# Binder substitutions against the Ribonuclease 3 DRBM domain

The target is the DRBM domain of Ribonuclease 3 from Dehalococcoides mccartyi.

Target sequence: DYKSRLQELIQAQLQLTPRYRITNFSGPEHNRLFIAEVYAEDRVFAEGSGRSKKEAETNAAKVALQQFEN

Starting minibinder, the first baseline: SKKEAYKKMIEIIEKIIAILKNPTPGSREELEKLFEELKQLIVAGNLPEKWKIISPSLAVQAARAMDDEEKRARVVKQLEEFKAMVEEAAAQ

Backbone model:
Amino acid sequence: DYKSRLQELIQAQLQLTPRYRITNFSGPEHNRLFIAEVYAEDRVFAEGSGRSKKEAETNAAKVALQQFEN
Amino acid sequence: SKKEAYKKMIEIIEKIIAILKNPTPGSREELEKLFEELKQLIVAGNLPEKWKIISPSLAVQAARAMDDEEKRARVVKQLEEFKAMVEEAAAQ
């Protein structure tokens, strides 16, 4: 999965462990959109969105991996 | 050659730093172009894999910092560190 793949890459290349946080959310309670960011120390790798916190985090990891590929 | 790529990377990083210190309305588009040039040099030159992570991470942070002078200063510091890595590689 994307979170595991990102962790392996960041640990191998930077010797850091990525972390996630919810930085924003919007929309009505029954249709909430969450924004997550994935980071390590003071480096932000990407943001992602989703209808749940887990989905937003997974999508942030996916975006980060896409940005690191050619 | 790798030495030519390193020299060009250093020049590009210096341009990015200058923009972050004195941003203008067109800075977002200019930064996007400069970071894309860094990516192309890293990929085409088969340069260290960690730079494929560091460079795009800095691009994300720079874009998010455009309206916040303190955030821009932190990104500048990280760019100086990246420049030092490239300078060290170029000296070998």
């Amino acid at each position: 999965d994307y979170k595991s793949r990102l962790q392996e890459l960041i640990q191998a290349q930077l010797q850091l462990t990525p972390r996630y946080r919810i930085t924003n959310f919007s929309g009505p309670e029954h249709n909430r959109l969450f924004i997550a960011e994935v980071y390590a120390e003071d480096r932000v790798f990407a943001e992602g969105s989703g209808r749940s916190k887990k989905e937003a985090e997974t999508n942030a990891a996916k975006v980060a991996l896409q940005q690191f590929e050619n | 050659s790798k030495k030519e790529a390193y020299k060009k990377m250093i020049e590009i990083i210096e341009k990015i730093i200058a923009i972050l210190k004195n941003p203008t309305p067109g800075s977002r588009e200019e930064l996007e172009k400069l970071f894309e040039e860094l990516k192309q040099l890293i990929v085409a030159g088969n340069l260290p894999e960690k730079w494929k992570i560091i460079s795009p991470s800095l691009a994300v942070q720079a874009a998010r910092a455009m309206d916040d002078e303190e955030k821009r200063a932190r990104v500048v510091k990280q760019l100086e560190e990246f420049k030092a890595m490239v300078e060290e590689a170029a000296a070998q």

All structures and binding effects here are computed estimates that only experiments could confirm.

## R64Y

R64, on the binder's third helix, forms salt bridges with target strand residues E37 and E47 and rests against V44. Where does R64Y stand against the baseline in predicted binding?

Prediction: Far behind.

No reliable bound structure emerges. Tyrosine removes the positive charge and adds a rigid ring, and either change could be responsible.

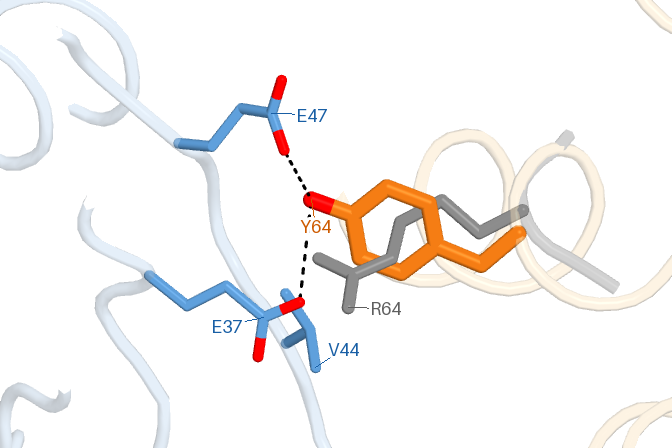
R64Y (old side chain gray, new orange) with target E37, V44 and E47 (blue). The close-ups each come from a single predicted structure, whose polar contacts are dashed; some don't hold up in repeat predictions, and the text doesn't count them.

## I54D

Binder I54, also on helix 3, lies against L14 on a target helix. In what direction, if any, does I54D move predicted binding?

Prediction: Sharply downward.

The complex cannot be modelled with confidence. Aspartate probably pays heavily for shedding water beside a leucine that cannot offset its charge.

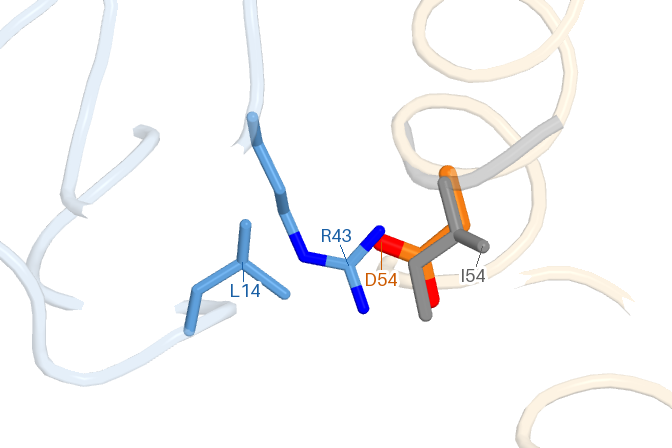
I54D, overlaid on the earlier design's pose, with target L14 and R43.

## K39R

K39, on binder helix 2, touches the target's loop residue N70. Is K39R expected to strengthen or weaken binding?

Prediction: Neither; it stays about the same.

Arginine only grazes N70. It keeps the charge, and this contact appears to matter little. K39 stays.

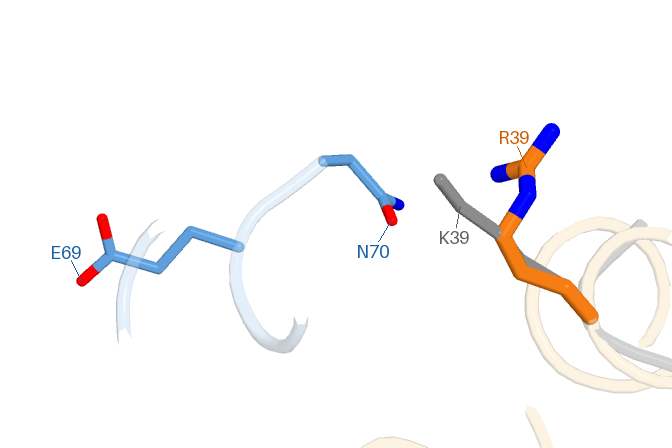
K39R with target E69 and N70.

## P56W

Binder P56, in helix 3, sits against the target's helical F68. Does P56W improve or worsen modelled binding?

Prediction: It improves it, and the variant becomes the baseline.

Tryptophan covers target Q67 and F68 and hydrogen-bonds to the F45 backbone. Binder E49 now reaches Q13 and binder K52 engages F68, although binder Q61 loses its hydrogen bond to V44's backbone. The broad ring likely fills space that proline leaves open, and removing proline may also steady the helix.

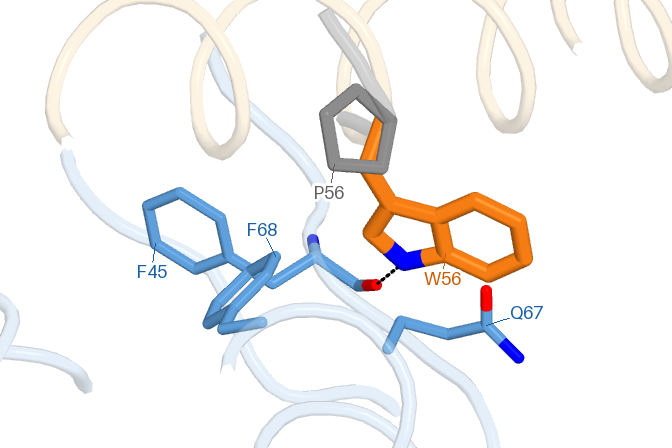
P56W with target F45, Q67 and F68.

## R64T

Binder R64 still pairs with target E37 and E47 and touches V44. How does R64T compare with the new baseline in predicted binding?

Prediction: About level, so R64 stays.

Threonine makes no lasting contact with the target. The salt bridges therefore seem dispensable here, which suggests that tyrosine's earlier trouble has more to do with bulk than lost charge, though it was tried without W56.

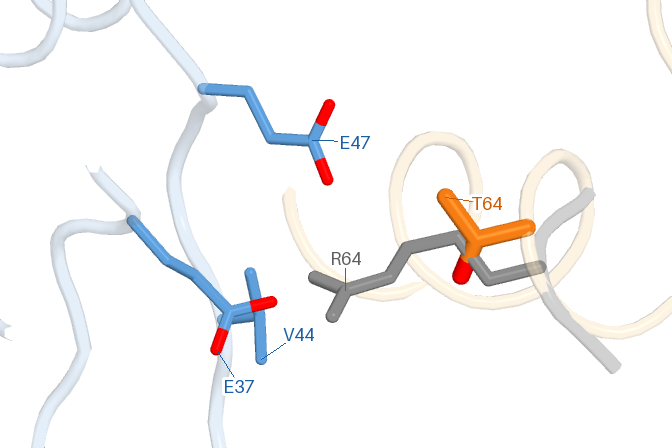
R64T with target E37, V44 and E47.

## S57P

Binder S57, in helix 3, hydrogen-bonds to the target's V44 backbone and nestles against F45. Which way, if any, does S57P shift predicted binding?

Prediction: Steeply downward.

No dependable pose is found. Proline lacks serine's hydroxyl and may distort the helix where it meets the target strand.

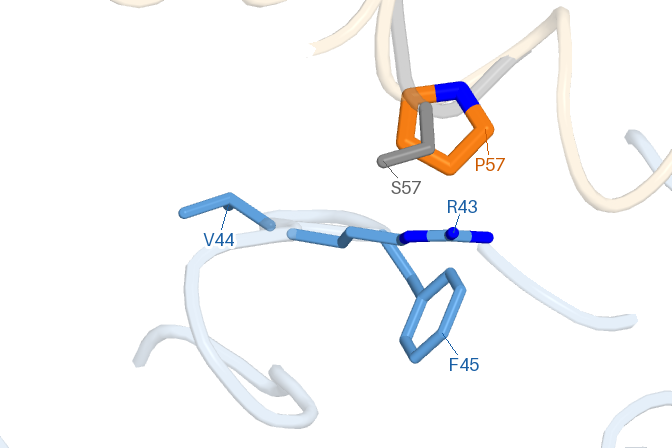
S57P with target R43, V44 and F45.

## K39F and R64E

Binder K39 now just brushes target Q67 and N70, while R64 holds its salt bridges to E37 and E47. Are K39F and R64E together predicted to strengthen or weaken binding?

Prediction: To weaken it greatly.

The binder has no convincing placement. Charge repulsion at position 64 is plausible, but this variant alone cannot separate the substitutions.

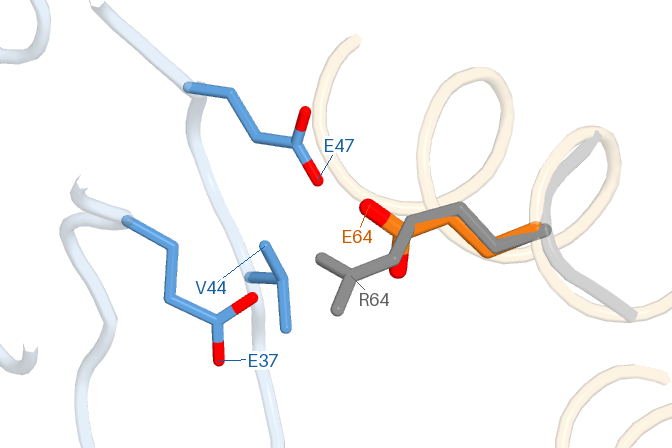
R64E from the double variant, overlaid on the earlier pose, with target E37, V44 and E47.

## R64E

Here K39 is retained, and only the binder arginine facing target E37, V44 and E47 changes. Does R64E alone improve or worsen computed binding?

Prediction: It worsens it severely.

Again the pose is unreliable, so R64E suffices for the loss, and K39F's own effect remains unknown. Since neutral threonine is tolerated, repulsion from the target's glutamates is the likely cause.

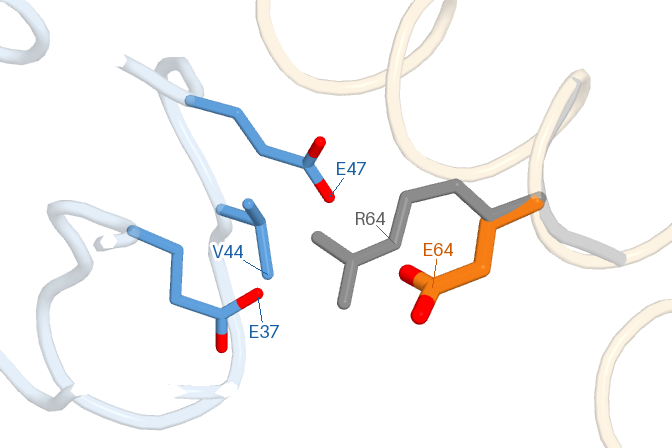
R64E, overlaid on the earlier pose, with target E37, V44 and E47.

## E49M and Q78L

Binder E49, on helix 3, leans on the target's helical Q13. Binder Q78, on helix 4, hydrogen-bonds to target loop residue D42. Where does the variant with E49M and Q78L stand in predicted binding?

Prediction: Ahead of the baseline, and both substitutions carry forward.

Methionine keeps the Q13 contact, leucine only skims D42, and binder Q61 gains hydrogen bonds to the D42 and V44 backbones. An uncharged residue may suit the hydrophobic patch beside Q13, or Q61 may be better seated. Neither substitution can be credited alone.

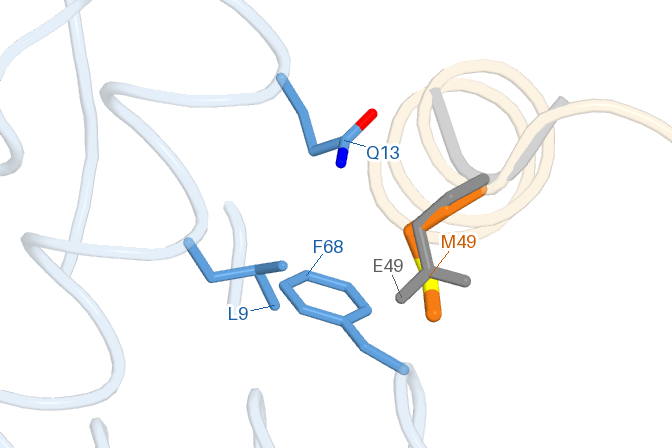
E49M with target L9, Q13 and F68.

## K52L

Binder K52, on helix 3, lies along target F68 and N70 and hydrogen-bonds to their backbones. In what direction, if any, does K52L move expected binding?

Prediction: Far downward.

The modelled complex becomes uncertain. Lysine's amine probably satisfies exposed carbonyls at the end of the target helix, which leucine cannot do.

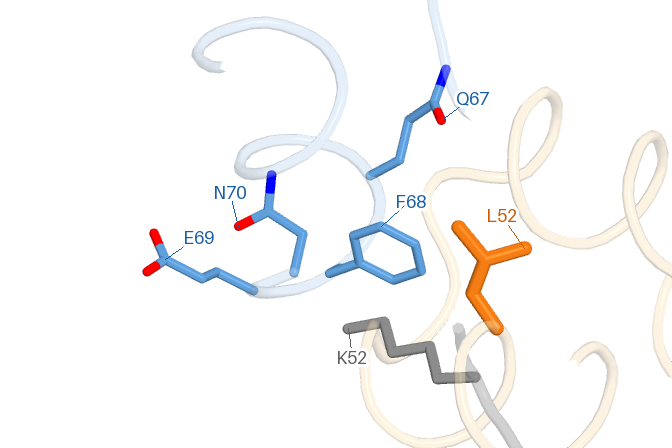
K52L with target Q67, F68, E69 and N70.

## Q61E

Binder Q61, on helix 3, hydrogen-bonds to the backbones of target D42 and V44 and presses against R43 and V44. Is Q61E predicted to strengthen or weaken binding?

Prediction: To weaken it.

Glutamate keeps its hold on V44, which binder R64 now also touches, but loses D42 and R43. Despite its similar shape, it lacks glutamine's hydrogen-bond donor and brings negative charge near D42, either of which could explain the drop.

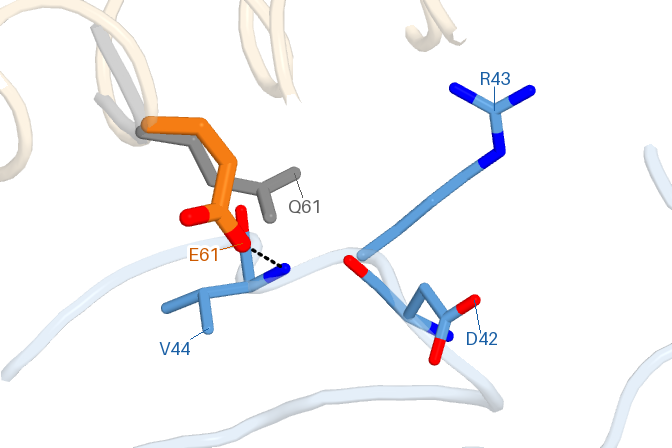
Q61E with target D42, R43 and V44.

## K50F

Binder K50, on helix 3, hydrogen-bonds through its backbone to target Q13 and rests on L14. Does K50F improve or worsen predicted binding?

Prediction: It worsens it greatly.

No trustworthy pose results. Although phenylalanine might seem a natural partner for leucine, its ring may not fit where flexible lysine does.

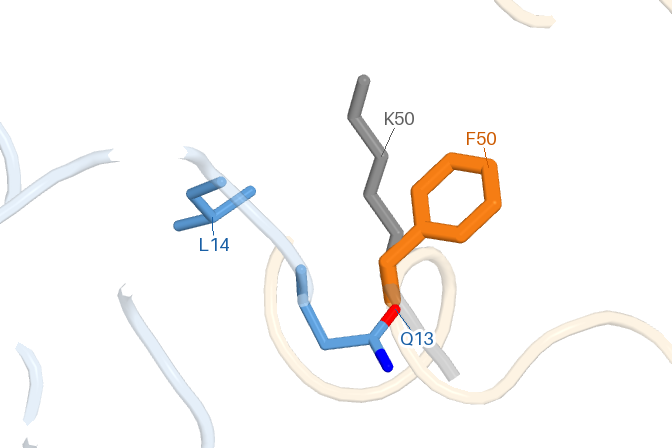
K50F, overlaid on the earlier pose, with target Q13 and L14.

## K50Y and S57Y

Binder K50 meets target Q13 and L14, while S57 meets F45 and the V44 backbone. Where do K50Y and S57Y together leave predicted binding?

Prediction: Far behind the baseline.

The binder finds no credible placement. Tyrosine could repeat phenylalanine's apparent problem at 50, crowd the target strand at 57, or both.

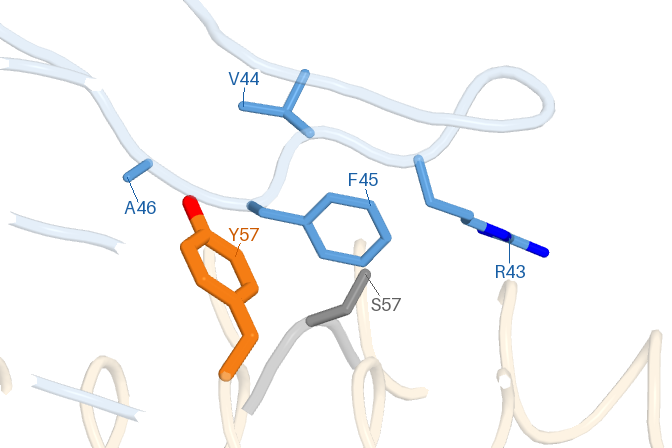
S57Y with target R43, V44, F45 and A46.

## I53L

Binder I53, on helix 3, sits among target L9, I10, Q13, F45 and F68, a largely hydrophobic pocket. Which way, if any, does I53L move modelled binding?

Prediction: Downward.

Leucine gains L14 but loses F45, keeping the other neighbors. The residues are equal in size, so the pocket seems to prefer isoleucine's branching.

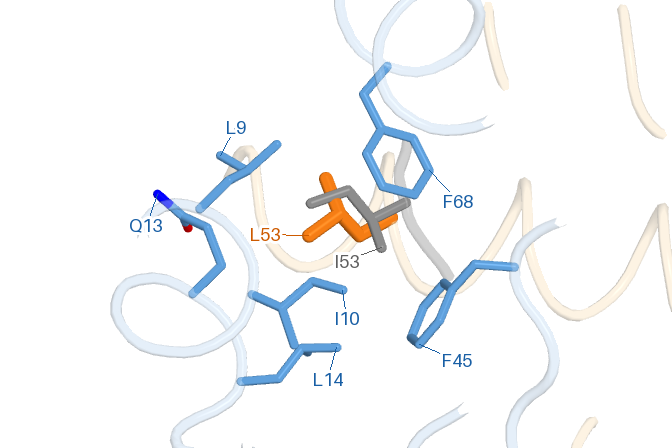
I53L with target L9, I10, Q13, L14, F45 and F68.

## E81A

Binder E81, on helix 4, makes only glancing contact with target strand residue R43. Is E81A expected to strengthen or weaken binding?

Prediction: To weaken it greatly.

The pose is no longer dependable. So faint a contact does not explain this, although attraction between opposite charges can act without close packing.

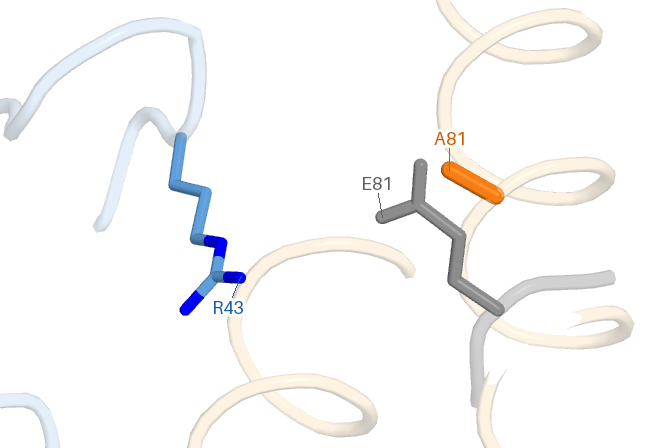
E81A with target R43.

## V60Y

Binder V60, on helix 3, hardly reaches target V44 and F45. Does V60Y improve or worsen computed binding?

Prediction: It improves it, making this the new baseline.

Tyrosine lies across target V44, A46 and E47 and hydrogen-bonds to E37 and E47. Binder L78 settles against D42, and binder E81 forms a salt bridge with R43. Meanwhile, the binder loses W56's hydrogen bond to F45 and R64's salt bridge to E37. Tyrosine likely suits this surface because its ring covers nonpolar atoms while its hydroxyl reaches the acids.

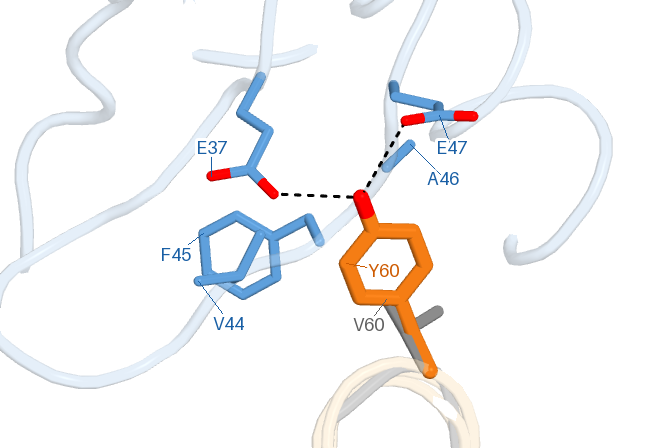
V60Y with target E37, V44, F45, A46 and E47.

## E81Y

Binder E81 now has a salt bridge to target R43. Where does E81Y stand against the baseline in predicted binding?

Prediction: Behind it.

Tyrosine scarcely touches R43. Elsewhere, binder M49 reaches L9, K50 shifts from L14 toward Q13, and W56 regains its F45 hydrogen bond, while K52 stops packing against F68 and R64 loses its E47 salt bridge. Together with the alanine result, this suggests that negative charge at 81 helps position the binder.

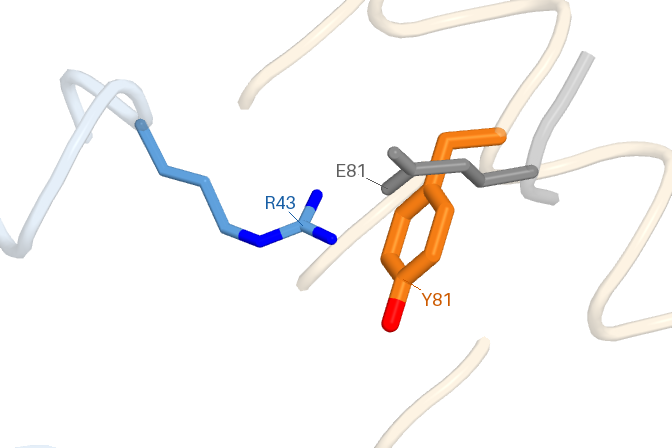
E81Y with target R43.

## K50T

Binder K50 still touches target L14 and hydrogen-bonds through its backbone to Q13. In what direction, if any, does K50T move predicted binding?

Prediction: It stays about put, and K50 is kept.

Threonine retains the backbone bond and adds a side-chain hydrogen bond to Q13, perhaps offsetting the lost L14 contact. Lysine's charge seems unnecessary, consistent with bulk being the trouble for aromatics here.

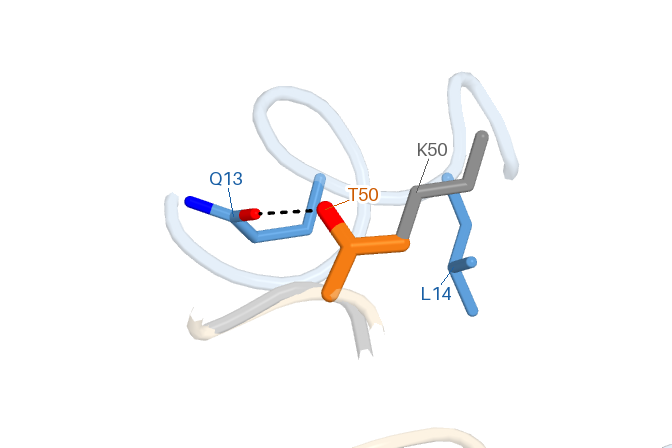
K50T with target Q13 and L14.

## What this target wants from a binder

The best design combines E49M, P56W, V60Y and Q78L. Its interface is confidently modelled, and it is predicted to bind far better than the starting design.

Final sequence: SKKEAYKKMIEIIEKIIAILKNPTPGSREELEKLFEELKQLIVAGNLPMKWKIISWSLAYQAARAMDDEEKRARVVKLLEEFKAMVEEAAAQ

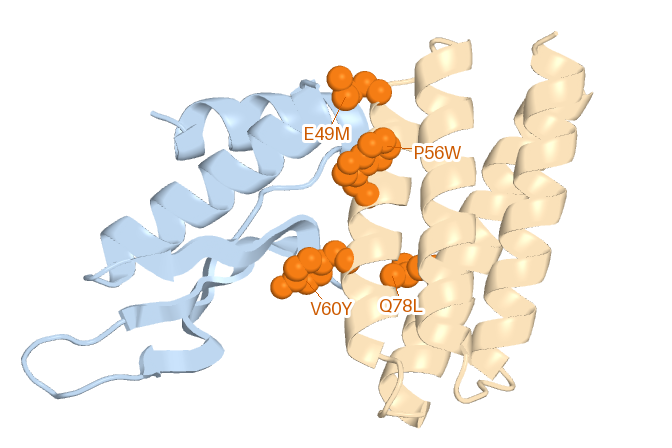
The final complex, with the target pale blue, the binder pale orange and side chains changed from the start as orange spheres.

The predictions favor an interface carried by binder helix 3. Its hydrophobic center needs isoleucine at 53, in the pocket formed by target L9, I10, Q13, F45 and F68, and a nonpolar residue such as I54 against L14. Large aromatics are favored where smaller residues leave surface uncovered: binder W56 over target Q67 and F68, and Y60 across the strands by E37 and E47. M49 and L78 are supported only as a pair.

Around this center, the predictions favor hydrogen-bond donors aimed at the target's backbone: binder K52 to F68 and N70, the small S57 to V44, and Q61 to D42 and V44. On helix 4, they favor glutamate at 81, opposite target R43.

Some binder positions allow a choice: lysine or arginine at 39, lysine or threonine at 50, and arginine or threonine at 64. The predictions argue against acids at 54, 61 and 64, aromatic rings at 50 and 64, leucine at 52 or 53, proline at 57, and giving up the charge at 81.